# A nanobody against a MarR-type domain, one mutant at a time

The surface this nanobody covers is made of short helical stretches and the loops beside them, with exposed hydrophobic side chains bordered by polar and charged ones. The target is an HTH marR-type domain-containing protein from Myxococcota. All structures and binding outcomes here come from computation, not measurement.

Target sequence: MSSRPDAAESLGPALAFLERLWALNHALEQLSGQMAKRLGVTAQQRLIIRCVGKFPGVPAGQLASLLHLDPGTISASLARLEAKGLIERKRDQKDQRRTWLGLTDAGRALDCSTPGTVECAVEALLAGTHVSDIEATARVLSSLRAHLEQQLEP

Starting nanobody (VHH): QVKLQESGGGLVQPGESLTLSCAVSVRGFLIETMGWYRQAPGKQREMVASINFQGDTKYLDSVKGRFTVSRDNTKNTVKLQMNSLKPEDTAIYYCNAVAESFSSKEDYWGQGTQVTVSS

The two are predicted to dock like this:
Amino acid sequence: MSSRPDAAESLGPALAFLERLWALNHALEQLSGQMAKRLGVTAQQRLIIRCVGKFPGVPAGQLASLLHLDPGTISASLARLEAKGLIERKRDQKDQRRTWLGLTDAGRALDCSTPGTVECAVEALLAGTHVSDIEATARVLSSLRAHLEQQLEP
Amino acid sequence: QVKLQESGGGLVQPGESLTLSCAVSVRGFLIETMGWYRQAPGKQREMVASINFQGDTKYLDSVKGRFTVSRDNTKNTVKLQMNSLKPEDTAIYYCNAVAESFSSKEDYWGQGTQVTVSS
């Protein structure tokens, strides 16, 4: 008489966790694409606009650090937003060699709470979620990032 | 993570100059303000100079005109040029960074570097 594993067993907790992360990323990408069509900006572009609005004059390198973006990625994103007339670079009045990163009037119009955005979905989630669950989720996500970074290079 | 590394302290004569430097290593944060604090034996830590990423500075009154703070936003370094040093400037000097993320705004501190001005 042979015995074999229960054929109904899941793929294991690691793959189940990854499937959830994958599904979340897919939903983010879908909504970001819809935002681009309806609002003229992706979710990442909107986040950049929000950061520039909050931190007038923020240097691009510090923005990249804050958003966990490579220098090439932030440079390309800022160039696209500038081409769309949403951000501008101004020369610093005290030091002509420095430039300030700021919003145009059109960019400021996007720097507010807006339906149909990823931010709006997150706001709705947070309003209905216990603070302890939010904090636990933040800890787990931070720990996952650290484990992933440990795999990259010595 | 935010790490601070100070350098440039030492022993000098009154009237001489020193430059303190602090390198800030950061991921996931914007460094809003950098600066220098000092603590002499038996005294409380006091702010000496600060500078935000926009270049606005603040100074302790007793060092105005003698000390100059500057920062390099590309390298995330802050420097304190200390001229016309006096014995009362003798202290441990600490680098400070005010780091902001989406979730928090926190102070980070270096290990301190000794500046001694002979009397």
């Amino acid at each position: 008489m042979s015995s074999r594993p229960d054929a109904a067993e899941s793929l294991g907790p690691a793959l189940a966790f990854l499937e959830r992360l994958w599904a979340l990323n897919h939903a983010l990408e879908q909504l970001s694409g819809q935002m681009a069509k309806r609002l003229g900006v992706t979710a990442q572009q909107r986040l950049i606009i929000r950061c520039v609005g909050k931190f007038p004059g923020v240097p691009a390198g510090q923005l990249a650090s804050l958003l966990h973006l490579d220098p090439g990625t932030i440079s390309a994103s800022l160039a696209r937003l500038e081409a769309k007339g949403l951000i501008e670079r101004k020369r610093d009045q005290k030091d002509q060699r420095r430039t300030w990163l700021g919003l145009t009037d059109a960019g400021r119009a996007l720097d507010c709470s807006t339906p149909g955005t990823v931010e709006c979905a997150v706001e709705a989630l947070l309003a209905g979620t216990h603070v302890s669950d939010i904090e636990a989720t933040a800890r787990v996500l931070s720990s996952l990032r650290a484990h992933l970074e440990q795999q990259l290079e010595p | 993570q935010v790490k601070l590394q100070e350098s440039g302290g030492g022993l000098v004569q009154p009237g001489e100059s020193l430059t303190l430097s602090c390198a800030v290593s950061v991921r996931g944060f914007l460094i809003e303000t950098m600066g220098w604090y000092r603590q002499a034996p038996g005294k409380q830590r006091e702010m000496v100079a600060s500078i935000n990423f926009q270049g606005d500075t603040k100074y302790l009154d007793s060092v105005k005109g003698r000390f100059t703070v500057s920062r390099d936003n590309t390298k995330n370094t802050v420097k304190l040029q200390m001229n016309s040093l006096k014995p009362e400037d003798t202290a441990i000097y600490y680098c400070n960074a005010v780091a902001e993320s989406f979730s928090s705004k926190e102070d980070y501190w270096g290990q301190g570097t000794q500046v001694t001005v002979s009397s």

Numbering is sequential along each chain, not an antibody scheme. Mutations are always in the binder, and each mutant is compared with the baseline, the best design up to that point.

## CDR contacts around the target's Phe55 and Ser65

The first mutant combines Phe29His and Gln54Asp. Phe29 has a backbone hydrogen bond to the target's Ser65, while Gln54 hydrogen bonds with the target's Pro56 and Arg98 and lies against its Trp100. The pair is predicted to weaken binding severely. No reliable pose emerges, and the blame cannot be assigned to either mutation.

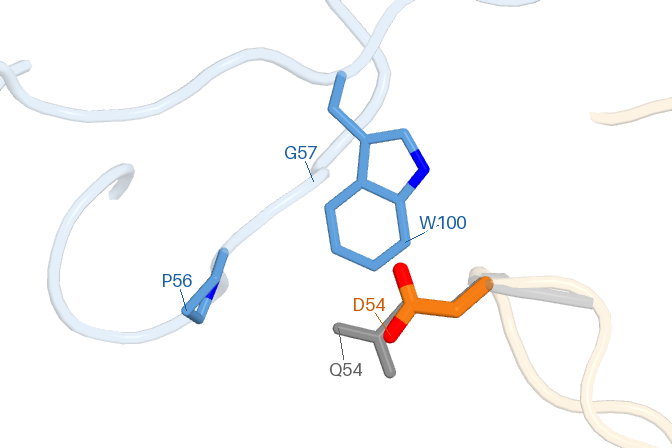
Gln54Asp overlaid on the earlier pose near the target's Pro56, Gly57 and Trp100, with the old side chain gray, the new one orange and target residues blue. Throughout, dashed lines are the polar contacts of just the one model drawn; some don't hold up in repeat predictions, and the text doesn't count them.

Glu100Tyr changes a CDR3 residue that rests on the target's Phe55. This is predicted to strengthen binding, and it becomes the baseline. Tyrosine keeps the contact, and an aromatic ring is probably a better neighbor for phenylalanine than a carboxylate is. The binder's Leu30 also reaches the target's Leu66, and framework Asn73 gains a backbone hydrogen bond with the target's Gln62.

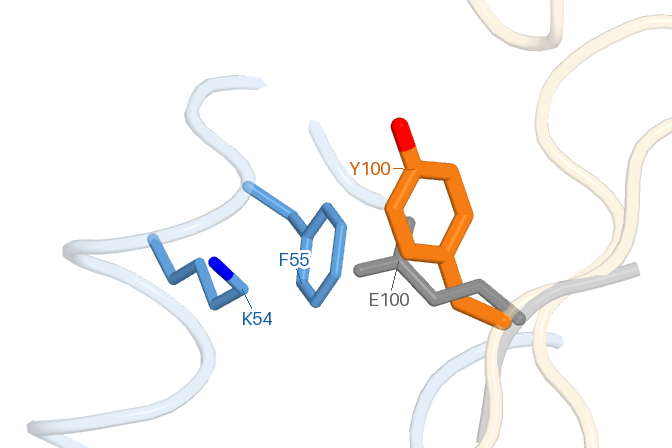
Glu100Tyr beside the target's Lys54 and Phe55.

In CDR1, Gly28 pairs backbone to backbone with the target's Ser65. Gly28Arg is predicted to be very damaging. Arginine retains a hydrogen bond to Ser65, lies against the target's His68 and Arg145, and forms a salt bridge with its Glu149. Crowding two positive charges together at Arg145 may cost more than the bridge returns.

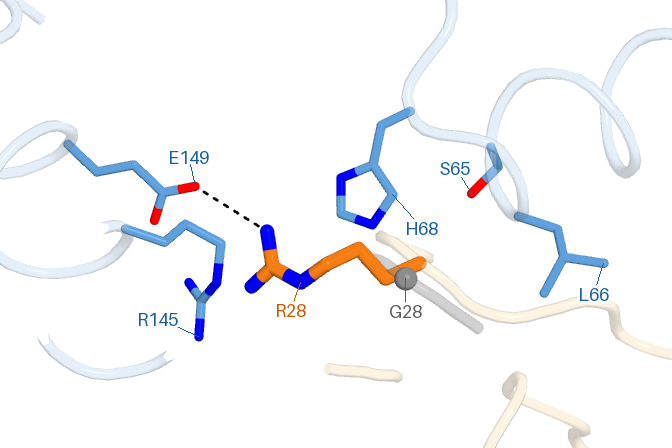
Gly28Arg among the target's Ser65, His68, Arg145 and Glu149.

Leu30Ile rebranches a side chain that sits on the target's Phe55 and Leu66. The swap is predicted to be tolerated, with no real gain, so the baseline stands. Isoleucine keeps both contacts and adds the target's Val58 and Gln62, while nearby backbone hydrogen bonds reshuffle. Either aliphatic shape seems to suit this hydrophobic spot.

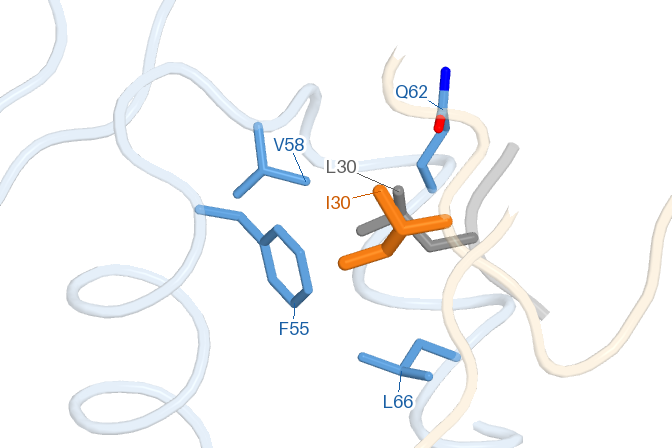
Leu30Ile with the target's Phe55, Val58, Gln62 and Leu66.

Ser101 in CDR3 only grazes the target's Leu66. With Ser101Trp, binding is predicted to weaken sharply. The model cannot place this mutant with confidence; perhaps the loop has no room for an indole here.

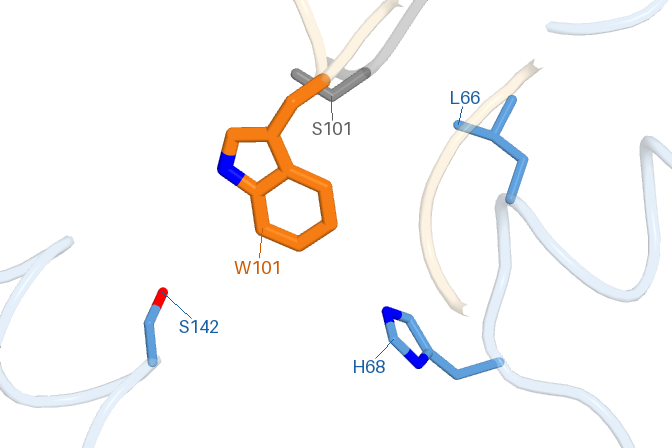
Ser101Trp near the target's Leu66, His68 and Ser142.

Leu30His puts an imidazole where leucine touches the target's Phe55 and Leu66. It is predicted to be highly damaging, and no dependable pose is found. Since isoleucine is accepted here, the likely problem is a polar, flat ring in a site that prefers aliphatic carbon.

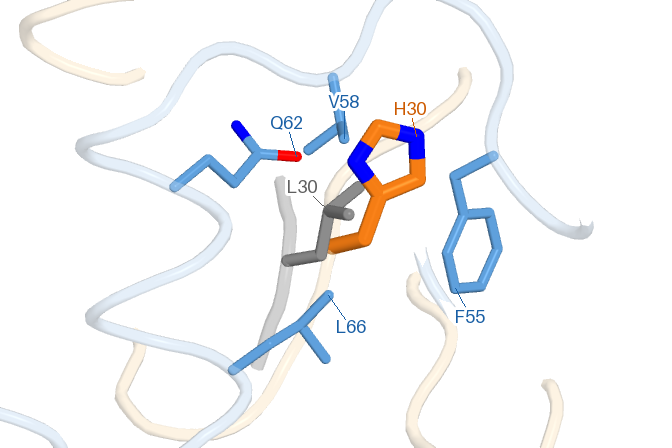
Leu30His with the target's Phe55, Val58, Gln62 and Leu66.

Arg27Leu comes together with Tyr100Phe. Arg27 forms a salt bridge with the target's Glu149, and Tyr100 leans on its Phe55. Predicted binding is essentially unchanged, and neither mutation is kept. Leu27 gives up the bridge for contact with the target's His68, while Phe100 stays on Phe55. Unless the effects cancel, neither that bridge nor the tyrosine hydroxyl matters much.

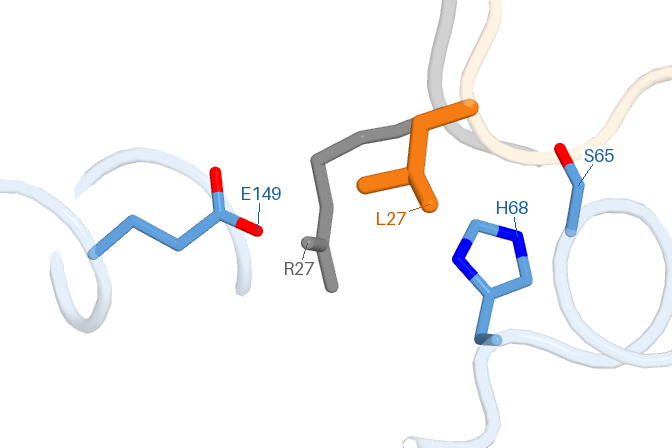
Arg27Leu near the target's Ser65, His68 and Glu149.

## The hydrophobic face and its polar rim

Ile31His is paired with Phe102Asp. Ile31 has a backbone hydrogen bond to the target's Gln62, and Phe102 nestles among its Leu47, Cys51, Leu66 and Leu67. Together they are predicted to weaken binding drastically, leaving no trustworthy pose. Burying a carboxylate among those nonpolar residues should be costly, although His31 could contribute too.

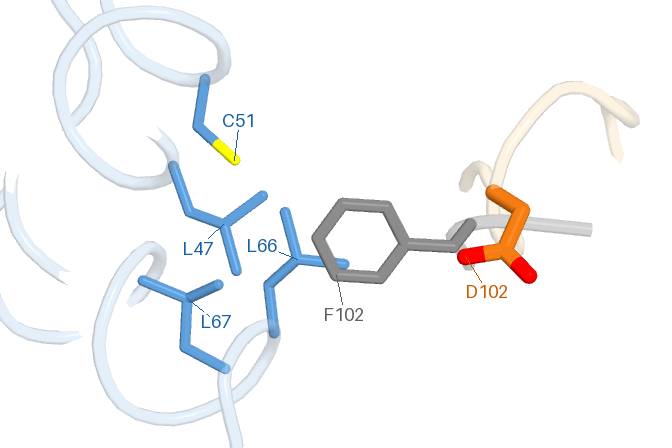
Phe102Asp overlaid on the earlier pose, with the target's Leu47, Cys51, Leu66 and Leu67.

Leu30Ile returns, this time with Tyr100Trp. Both outgoing residues touch the target's Phe55, and Leu30 also meets its Leu66. The combination is predicted to be advantageous, and both mutations enter the baseline. Ile30 contacts the target's Phe55, Gln62 and Leu66, while the binder's Trp100 spans the target's Lys54, Phe55 and Leu66. The binder's Glu32 now touches Phe55 as well. Leu30Ile alone was neutral, so the broader indole is the likelier source of the gain, though the two may cooperate.

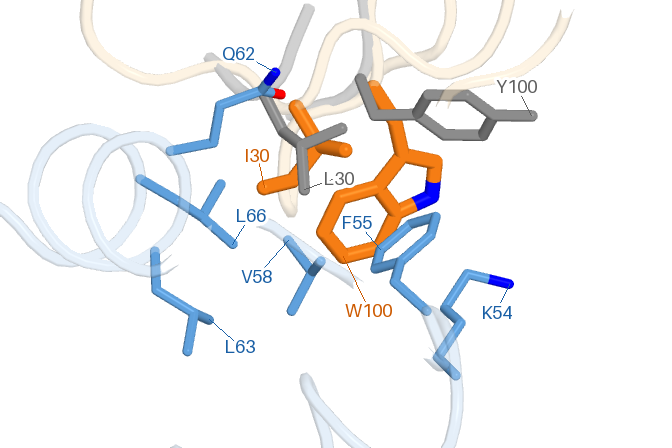
Leu30Ile and Tyr100Trp with the target's Lys54, Phe55, Gln62 and Leu66.

Ile31Tyr alters a residue whose earlier contact was a backbone hydrogen bond to the target's Gln62. A large weakening of binding is predicted, with no convincing pose. That bond does not explain the result, since tyrosine has the same backbone. Isoleucine may instead help shape CDR1.

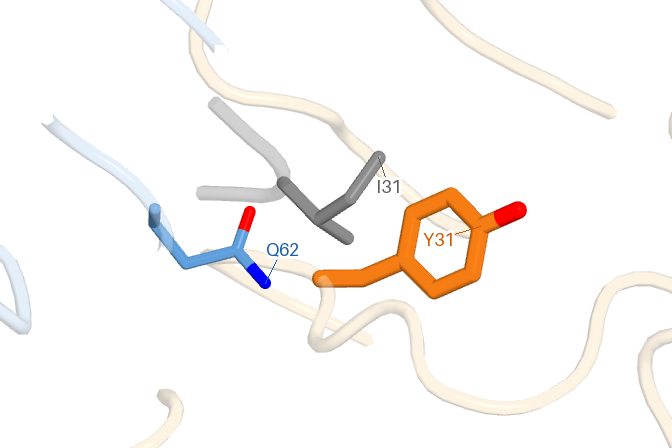
Ile31Tyr near the target's Gln62.

Gly28Glu revisits the glycine that hydrogen bonds with the target's Ser65. This mutation is predicted to strengthen binding and is carried forward. Glutamate keeps a bond to Ser65, lies against the target's His68 and forms a salt bridge with its Arg145, though its Glu149 is close by. Both arginine and glutamate therefore meet one opposite and one like charge here. Their different outcomes suggest that Arg145 is the more influential neighbor.

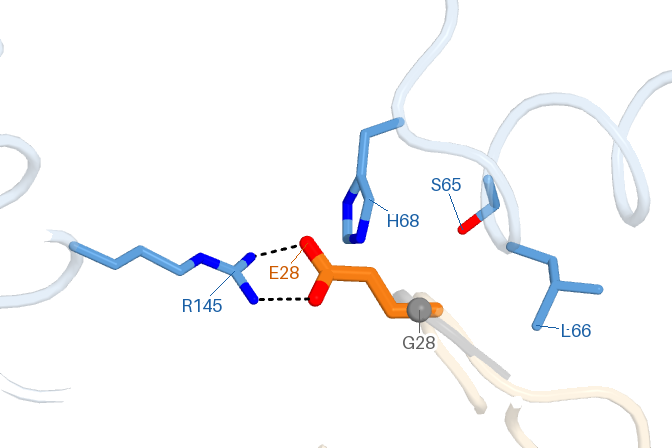
Gly28Glu beside the target's Ser65, His68 and Arg145.

Phe53Trp and Phe102Trp enlarge two rings at once. Phe53 covers the target's Phe55, Gly57 and Val58, and Phe102 occupies its Leu47, Cys51, Leu66 and Leu67 cluster. The double mutant is predicted to be very damaging. Trp102 keeps the same partners and Trp53 trades Gly57 for Pro59, but the pose shifts. The binder's Glu32 loses its contact with Phe55 and a salt bridge with the target's Lys54. One or both indoles may be too bulky for the earlier fit.

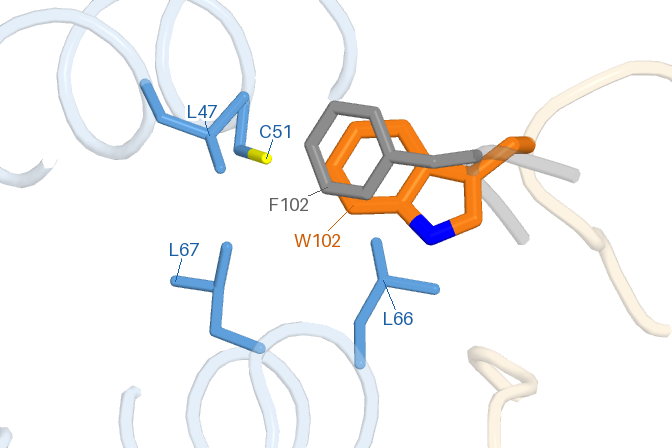
Phe102Trp with the target's Leu47, Cys51, Leu66 and Leu67.

## CDR1 and CDR2 along the edges of the site

Phe29Tyr adds a hydroxyl to a ring that just brushes the target's Leu66. It is predicted to weaken binding. Tyrosine makes only glancing contact with the target's Gln62 and Leu66. Elsewhere, the binder's Glu32 loses its salt bridge and its Arg27 comes close to the target's Arg145, so the effect may be indirect, through loop position.

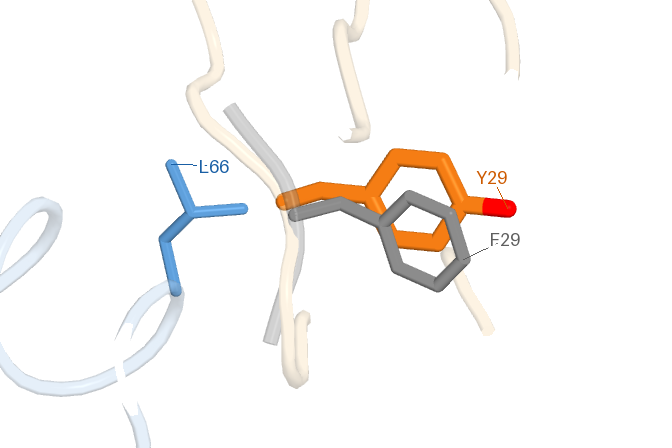
Phe29Tyr near the target's Leu66.

Glu28Gly and Glu32Arg remove two acids. Glu28 bridges to the target's Arg145 and touches its Ser65 and His68, while Glu32 bridges to its Lys54 and rests on its Phe55. Binding is predicted to weaken greatly. Gly28 recovers the backbone pairing with Ser65, but Arg32 hardly reaches Phe55, and both salt bridges are gone. Their loss is a plausible cause, though each mutation's share is unknown.

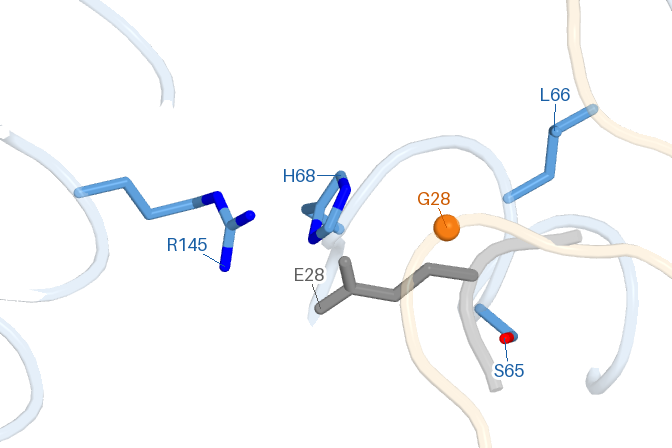
Glu28Gly with the target's Ser65, His68 and Arg145.

Phe53Tyr modifies the CDR2 ring lying over the target's Phe55, Gly57 and Val58. The change is predicted to be damaging. Tyrosine holds on to Phe55 and Val58 but touches the target's Pro56 instead of Gly57. The hydroxyl finds no hydrogen bond partner on the target and may nudge the ring from its preferred seat.

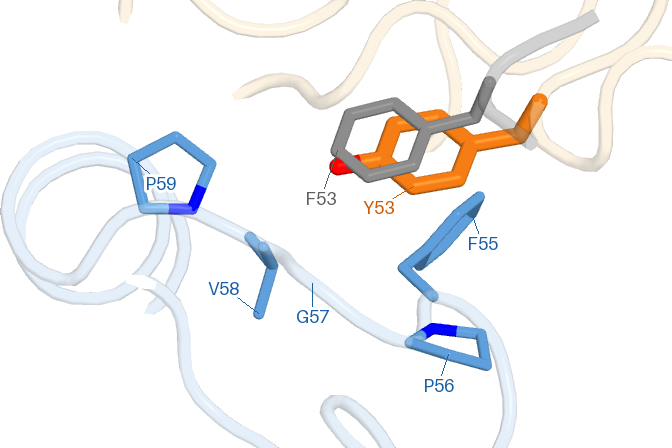
Phe53Tyr against the target's loop from Phe55 to Pro59.

In the current baseline, Arg27 only skims the target's Ser65. Arg27Pro is predicted to weaken binding substantially. Proline skims Ser65 too, so contacts offer no explanation. Leucine was tolerated here in a double mutant, which points toward proline's restricted backbone as the problem.

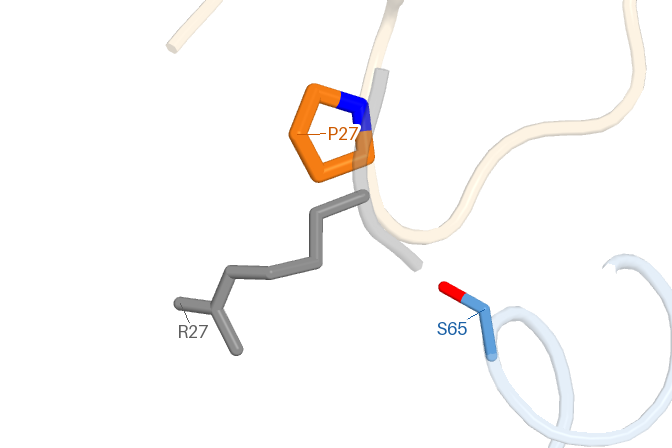
Arg27Pro near the target's Ser65.

Gln54Glu replaces an amide that now hydrogen bonds to the backbone of the target's Lys54. This is predicted to be severely damaging. Glutamate makes only marginal contact with the target's Pro56, Lys94, Arg98 and Trp100, and the binder's Glu32 loses its salt bridge. A carboxylate cannot donate a hydrogen bond as the amide can, which may also bear on the earlier Gln54Asp mutant.

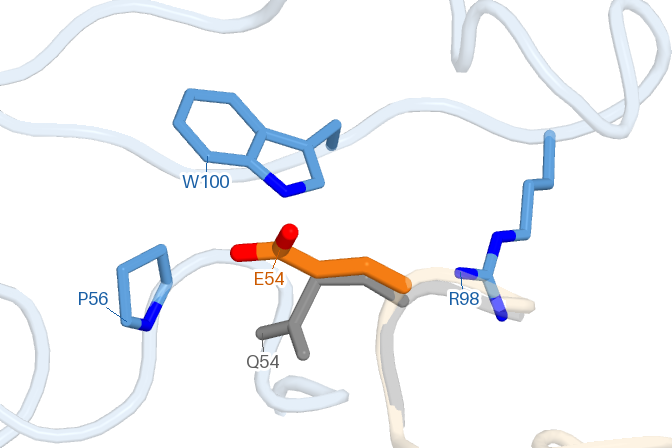
Gln54Glu, with the old binder overlaid on the new pose, near the target's Pro56, Arg98 and Trp100.

Glu28Asp and Phe102Glu change the binder's partners for the target's Arg145 and for its Leu47, Cys51, Leu66 and Leu67 cluster, respectively. The pair is predicted to weaken binding profoundly, and no credible pose results. As with Phe102Asp, a charge in the hydrophobic cluster is the natural suspect, but the shorter reach of Asp28 cannot be ruled out.

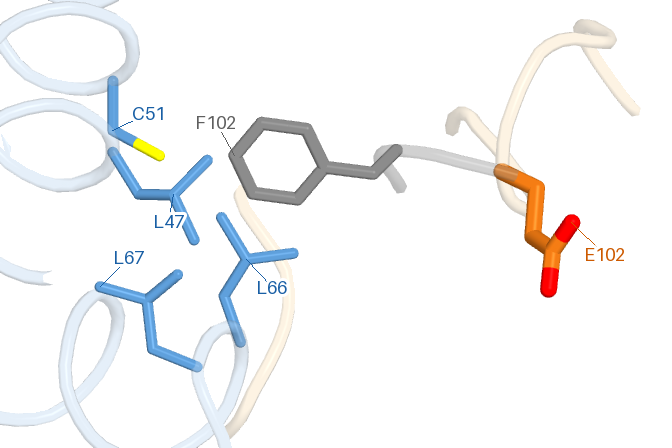
Phe102Glu overlaid on the earlier pose, with the target's Leu47, Cys51, Leu66 and Leu67.

## The whole interface

The best design carries Gly28Glu, Leu30Ile and Glu100Trp relative to the start. It is predicted to bind far more strongly than the starting nanobody, with moderate confidence in the modelled interface.

Its sequence: QVKLQESGGGLVQPGESLTLSCAVSVREFIIETMGWYRQAPGKQREMVASINFQGDTKYLDSVKGRFTVSRDNTKNTVKLQMNSLKPEDTAIYYCNAVAWSFSSKEDYWGQGTQVTVSS

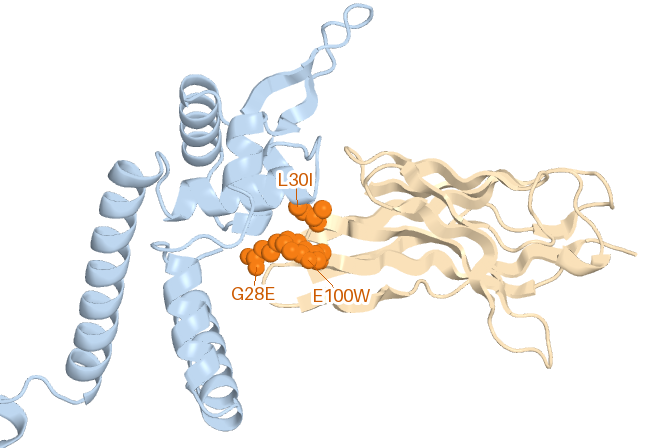
The final complex, with the target pale blue, the binder pale orange and side chains that differ from the start as orange spheres.

The predictions favor hydrophobic coverage of the target's Phe55 and Leu66. In the binder, that means an aromatic at 100, with tryptophan in the best design, leucine or isoleucine at 30, and phenylalanine at 53. Phe102 fills the target's Leu47, Cys51, Leu66 and Leu67 cluster. Every mutant that replaces it fares badly, although each also carries another mutation.

Around that core, the predictions favor glutamate at binder position 28 for the target's Arg145, glutamate at 32 for its Lys54, and glutamine at 54 to hydrogen bond with the target's backbone. They argue against arginine at 28, histidine at 30, proline at 27 and acids at 54 or, probably, 102. Tyrosine at 29, 31 or 53 and tryptophan at 101 are also disfavored, so extra bulk appears useful only where the target offers a surface to receive it.